The site on this bacterial CENP-V/GFA domain-containing protein sets greasy strand side chains beside a loop rich in prolines and acidic residues. A binder has to cover the nonpolar surface while accommodating polar groups that are otherwise content in water. The structures and binding effects described here are all computed, and none has been measured.

The target sequence is: MADTLKGACLCGGVNYEVADPEAMGYCHCTRCQRWTGSHLAGVVVAEENFTVTDGGDLIETYESEFAPRNFCRNCGSSIYDDLGGKYFVAAGLMKDLDMTPSFHLQVAYKAPWEEIGDSAPQFDENPPG

The starting design, a helical minibinder of 63 residues, is: GPKFKLPFAYVIHIVMLVVKYGVDDPEVIRAINAVMKDPDLSPEEKVERVMELIEEWERRKAQ

A model of the two together, with the target as the first chain:
Amino acid sequence: MADTLKGACLCGGVNYEVADPEAMGYCHCTRCQRWTGSHLAGVVVAEENFTVTDGGDLIETYESEFAPRNFCRNCGSSIYDDLGGKYFVAAGLMKDLDMTPSFHLQVAYKAPWEEIGDSAPQFDENPPG
Amino acid sequence: GPKFKLPFAYVIHIVMLVVKYGVDDPEVIRAINAVMKDPDLSPEEKVERVMELIEEWERRKAQ
């Protein structure tokens, strides 16, 4: 299993590496739904283990009250959420990601058209969103 | 402490503890969710209570 993952945004302008990913999971909160159009699948990684290798000047931040949202201003790709000491890095941008999802956040806010198909631990709420 | 500057940070910390220890007992997960919902506990108190639940679960497994 590789300990370092590579990711790129849709336009290819932003490139990054994730070392020592801690876990992969889903956030079902309404803020993730509004930002991406559905739940957000992400990889949790310590800030020091996330490295932008190219195109850092394309990354723009929306200063959300609960988690600043970082995206490519050229193509709109969601890159990562800042969780305070850790990042939640959008899983779909890393082609070679082969982690099994191990948690679900904010299940109380899950869209009625989504179905959870695994047995990973589910966390209902907290903080609201 | 100030390590939970963002409202969401302690939630991720707790979730990573659950993942790290491989907590899969539904009763323990329900108890953890109840702690996380408790409006009378600070983020730091919630983390402490969750660790106590995990440690109790770990001790029961070892027996």

Each mutant is compared with the parent sequence, meaning the best design up to that point.

## Mutant 1: L6I/I12L/V15I

All three positions lie in the binder's first helix. Leu6 rests on the target's Pro68, Leu83 and Gly84, Ile12 on Val44 and Leu83, and Val15 on Phe103, Leu105 and Phe123. The calculation disfavors the mutant. Leu12 and Ile15 keep their partners, with Leu12 adding target Lys86, but Ile6 loses its hold and the binder shifts. Side-chain shape may matter even when hydrophobic character is preserved.

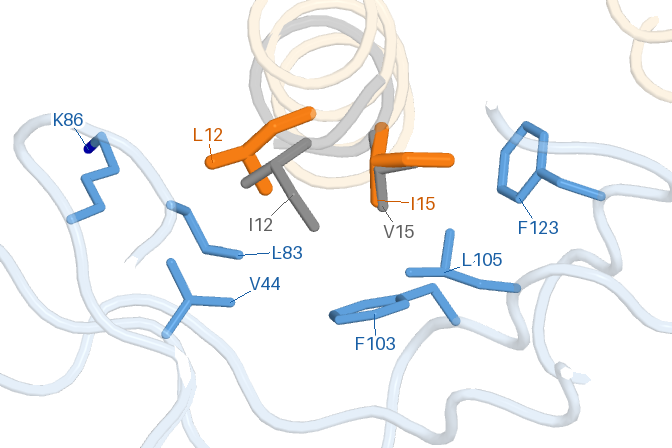
V15I and I12L near target Val44, Leu83, Phe103, Leu105 and Phe123, with old side chains gray, new ones orange and target residues blue. Throughout, dashed lines are the polar contacts of just the one model drawn; the text goes by what most predictions agree on, which may be fewer bonds.

## Mutant 2: V11Y

Val11, in the first helix, lies against target Asn126 and Pro127. Tyrosine is superior by the score and enters the parent sequence. It packs against Leu105, Phe123 and Asn126 and hydrogen-bonds to the backbone of Gln106 and Asp124. A ring tipped with a hydroxyl plausibly suits this border between greasy side chains and exposed backbone.

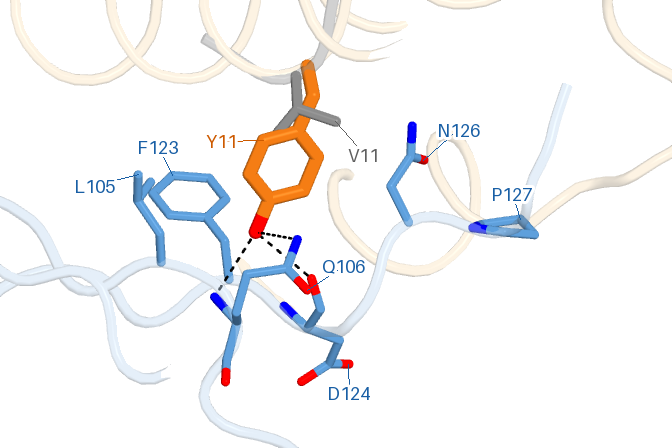
V11Y with target Leu105, Gln106, Phe123, Asp124, Asn126 and Pro127.

## Mutant 3: F4R/F8M/K46R

In the first helix, Phe4 has no stable partner and Phe8 contacts target Leu83 and Gln106. Lys46, in the third, grazes Pro127. The calculation favors the trio, and all three carry forward. Met8 keeps only Leu83 and neither arginine makes a lasting contact, so the interface offers no clear explanation.

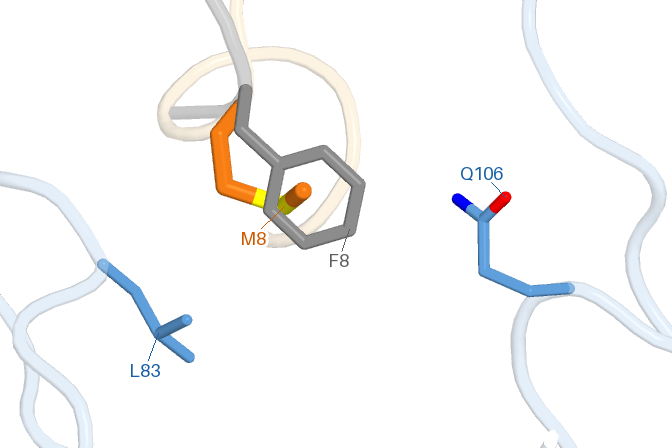
F8M beside target Leu83 and Gln106.

## Mutant 4: L6Q/N33S/R46N

Leu6 now only brushes target Asn126, and Arg46 is free. Asn33, in the second helix, hydrogen-bonds to the backbone of Gln122 and Asp124 and packs on Phe123 and Asp124. This mutant is far inferior by the score. Gln6 and Asn46 find no partners, Ser33 hardly reaches Phe123, the binder moves, and Tyr11 loses both hydrogen bonds. Serine may be too short to replace the amide, though it is one of three changes.

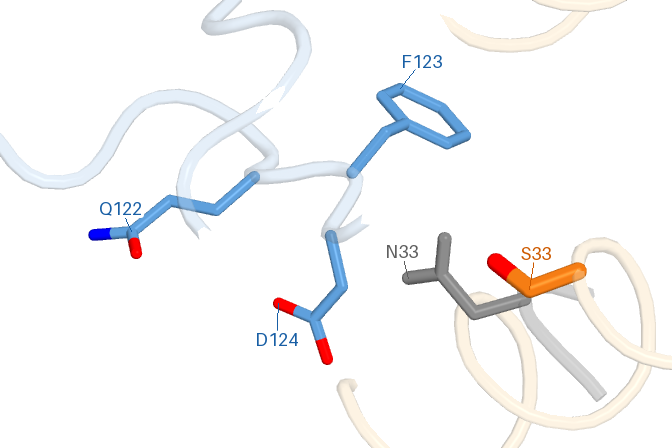
N33S with target Gln122, Phe123 and Asp124.

## Mutant 5: Y21N

Tyr21, in the first helix, has no regular contact with the target. The score is essentially unchanged, and the parent sequence stays. Asn21 is equally detached. The binder's Lys20 gains a salt bridge to target Glu22 but also approaches Lys86, effects that may cancel.

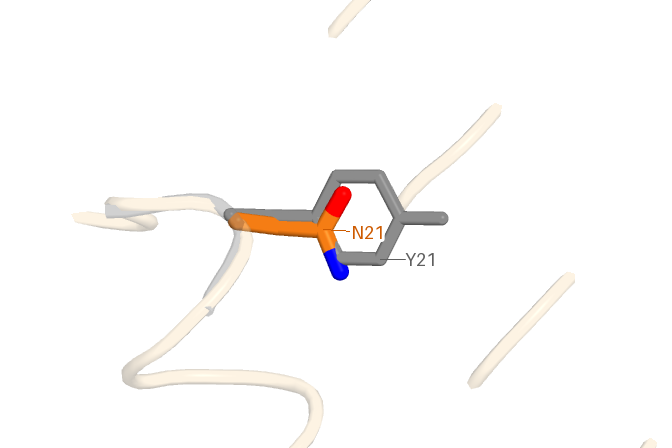
Y21N, with no target residue near enough to be drawn.

## Mutant 6: A9G

Ala9, in the first helix, skims target Leu83 and Gly84. The calculation is indifferent to the substitution, which is not kept. Glycine skims the same pair, suggesting that the methyl group contributes little.

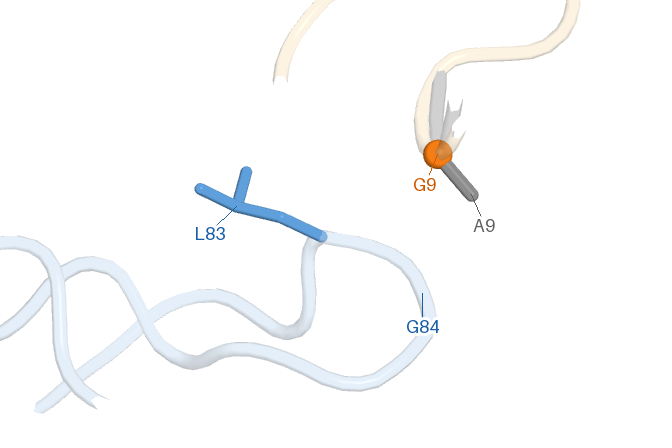
A9G next to target Leu83 and Gly84.

## Mutant 7: Y11R

Tyr11 packs on target Leu105 and Phe123 and bonds to the backbone of Gln106 and Asp124. Arginine is disfavored by the calculation. It exchanges all of this for a salt bridge with Glu125, which probably cannot repay the lost ring packing and hydrogen bonds.

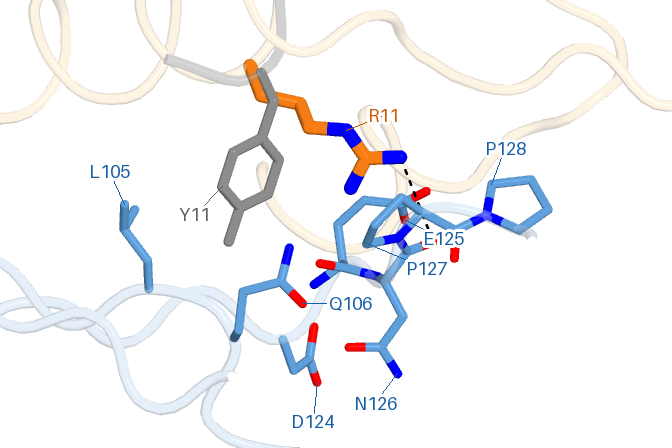
Y11R among target Leu105, Gln106, Asp124, Glu125, Asn126 and Pro127.

## Mutant 8: P7E/Y21N/M36I

Pro7 and Tyr21 have no steady partners, while Met36, in the second helix, sits on target Phe123. The combination is superior by the score and becomes the parent sequence. Ile36 touches both Phe123 and Pro127, Glu7 grazes Pro128 and Gly129, and Asn21 stays free.

Other binder residues also turn toward the target's terminal loop. Arg4 bonds to the Pro127 backbone, Met8 trades Leu83 for Asn126, and Tyr11 gains Pro127 while giving up Leu105 and its Gln106 bond. A better grip on this loop may explain the gain. Y21N was neutral alone, but the other two substitutions cannot be separated.

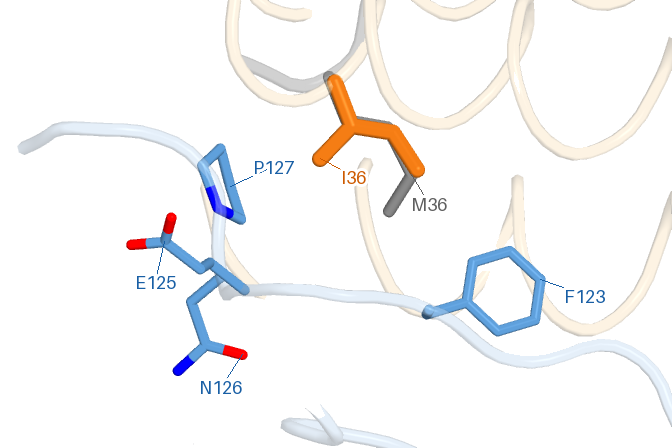
M36I with target Phe123, Glu125, Asn126 and Pro127.

## Mutant 9: R4F/K5R/I36M

Arg4 bonds to the target's Pro127 backbone, neighboring Lys5 is unengaged, and Ile36 spans Phe123 and Pro127. The calculation disfavors this set. Phe4 settles on Glu65, Phe66 and Ala67, and Arg5 pairs with Asp82, while Met36 misses Pro127 and Met8 leaves Asn126. The new contacts seem not to compensate for those lost along the loop.

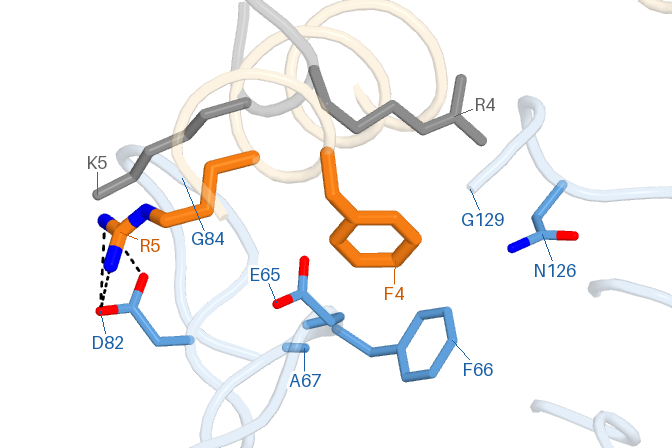
R4F and K5R near target Glu65, Phe66, Ala67 and Asp82.

## Mutant 10: V15L/I29V/D38N

Val15 sits against target Phe103, Leu105 and Phe123. Ile29, in the second helix, covers Pro121, and Asp38, in a binder loop, lightly touches Pro128. By the score, the mutant is inferior. Each replacement keeps the same partners, but the binder's Met16 loses Phe103, perhaps because the larger Leu15 disturbs the packing next door.

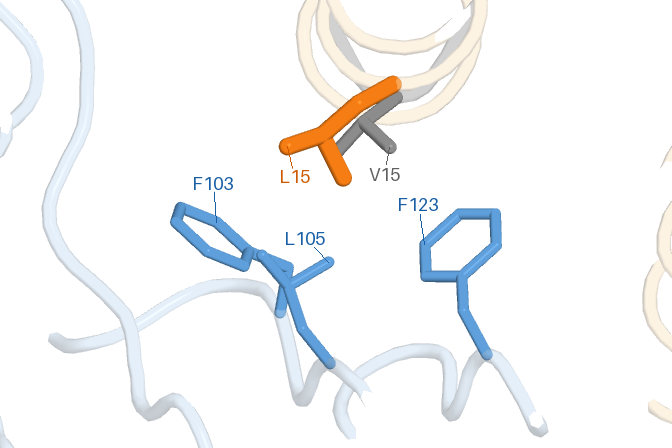
V15L against target Phe103, Leu105 and Phe123.

## Mutant 11: V15M/I29T/D38I

The same binder residues change: Val15 in the target's hydrophobic cluster, Ile29 on Pro121 and Asp38 near Pro128. The calculation strongly disfavors the result. Their partners persist, but Met16 loses Val44, Met8 loses Asn126, and Arg4 swaps Pro127 for Glu65 and Phe66. Methionine may crowd the cluster, and threonine offers Pro121 less nonpolar surface.

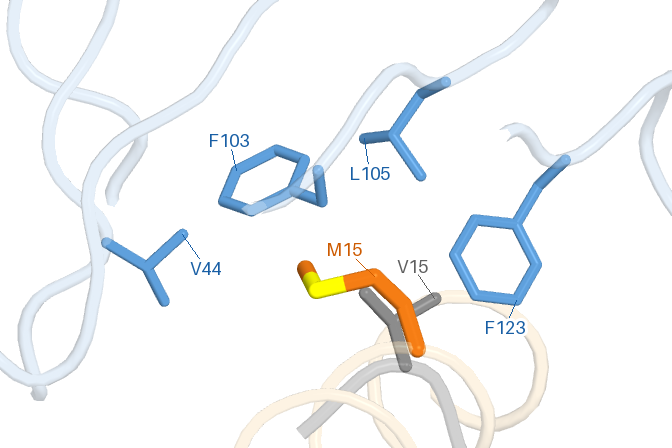
V15M with target Val44, Phe103, Leu105 and Phe123.

## Mutant 12: V23F

Val23, in the loop after the first helix, makes only glancing contact with target Pro121. Phenylalanine is far inferior by the score. It gets no better purchase on Pro121, while Arg4, Met8 and Tyr11 lose contacts with Asn126 or Pro127. The bulky ring may upset the binder's own packing, though the contacts do not establish this.

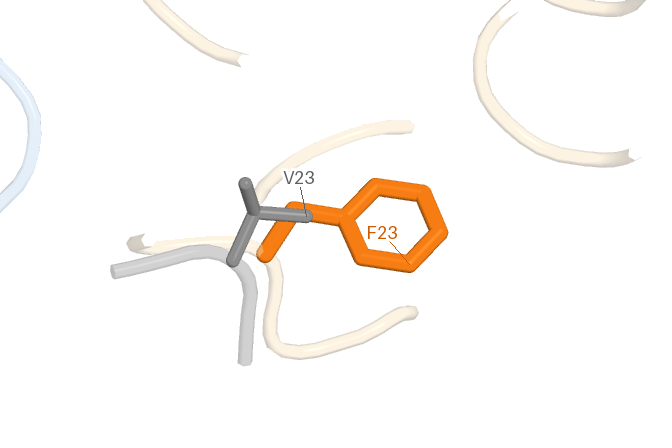
V23F, with no target residue within drawing range.

## Mutant 13: R4L/A9L/I29H

Arg4 holds the target's Pro127 backbone, Ala9 grazes Gly84, and Ile29 lies on Pro121. These substitutions are heavily disfavored by the calculation. Leu4 moves to Phe66, Leu9 remains peripheral, and His29 stays on Pro121. Tyr11 gains contacts, but the binder's Arg46 loses Pro128. Leucine cannot supply arginine's side-chain hydrogen bond, which may be part of the cost.

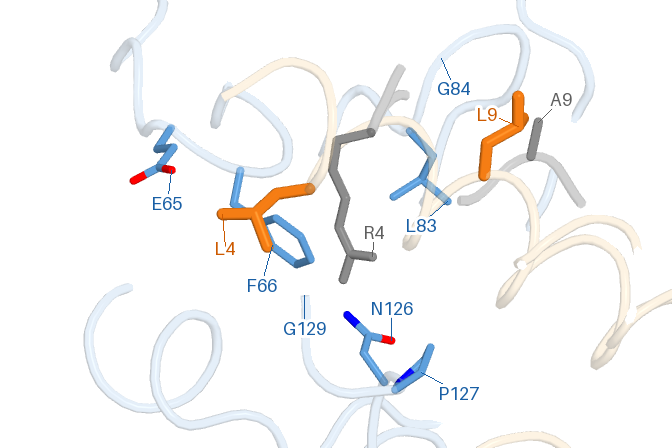
R4L and A9L near target Phe66, Leu83, Gly84 and Pro127.

## Mutant 14: E7A/M8F/N33I

Glu7 brushes target Pro128 and Gly129, Met8 rests on Asn126, and Asn33 bonds to the backbone of Gln122 and Asp124. The score rates this mutant inferior. Ala7 packs on Gly129 and Phe8 adds Phe66 and Leu83, but Ile33 cannot make the amide's hydrogen bonds, and Arg4 loses its own. The extra packing apparently falls short of replacing them.

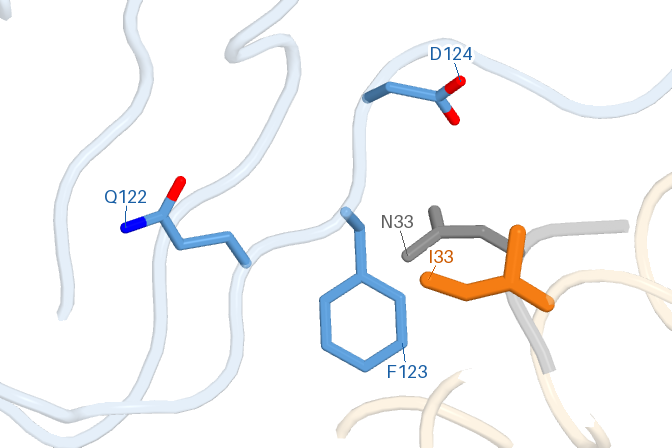
N33I beside target Gln122, Phe123 and Asp124.

## Mutant 15: E7P/I12L/N33H

Glu7 is near the target's tip, Ile12 contacts Leu83 and Lys86, and Asn33 bridges Gln122 and Asp124. The calculation disfavors the mutant by a wide margin. Pro7 is disengaged, Leu12 keeps both partners, and His33 bonds only to Gln122. The binder's first residues rearrange along the loop, and Ile29 loses Pro121. Histidine may lack the geometry to bond to both backbone sites.

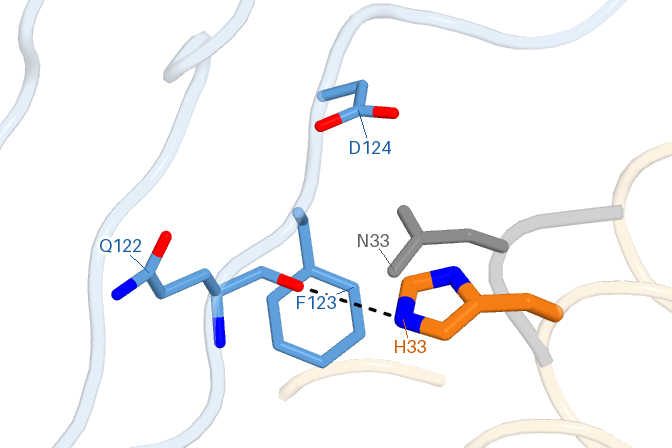
N33H with target Gln122, Phe123 and Asp124.

## Mutant 16: K5F/V15L/D38E

Lys5 has no steady partner, Val15 meets target Phe103, Leu105 and Phe123, and Asp38 skims Pro128. The mutant is much inferior by the score. Phe5 reaches Gly84 and the other two keep their partners, but the binder's Met8, Val19 and Asn33 lose packing on Asn126, Ser102 and Asp124, respectively. Extra bulk at position 15 is again a possible cause.

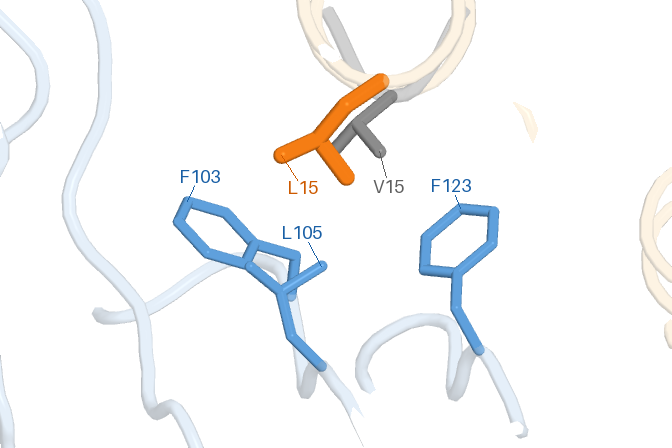
V15L facing target Phe103, Leu105 and Phe123.

## What the target wants

The best design is mutant 8, which carries F4R/P7E/F8M/V11Y/Y21N/M36I/K46R. It is far superior to the start by the score, and its interface is predicted with confidence.

Its sequence is: GPKRKLEMAYYIHIVMLVVKNGVDDPEVIRAINAVIKDPDLSPEERVERVMELIEEWERRKAQ

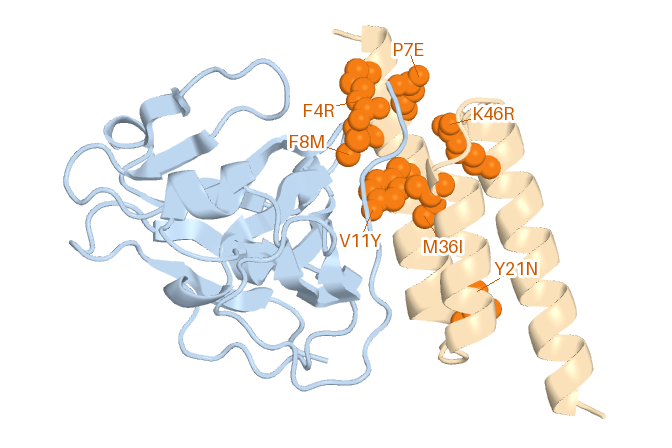
The final complex, with the target pale blue, the binder pale orange and side chains that differ from the start as orange spheres.

The predictions favor a closely fitted nonpolar face on the first helix. Binder Ile12, Val15, Met16, Val18 and Val19 cover the target's Leu83, Val44, Phe103, Leu105 and Phe123. Valine looks safest at position 15, since every mutant with a larger residue there fares worse, although each carries other substitutions.

Along the target's terminal loop, the predictions favor packing combined with hydrogen bonds to backbone. Tyrosine at binder position 11 has the most direct support, beating both valine and arginine as a single substitution. Evidence from combined substitutions points to the Asn33 amide for Gln122 and Asp124, Arg4 for the Pro127 backbone, and isoleucine at 29 and 36 for Pro121, Phe123 and Pro127. Binder Lys37 adds a salt bridge to Asp124.

Binder position 21 accepts tyrosine or asparagine, and position 9 alanine or glycine. The predictions argue against a bulky ring at 23, against replacing Asn33, and against giving up contacts on the terminal loop for new ones around target Phe66.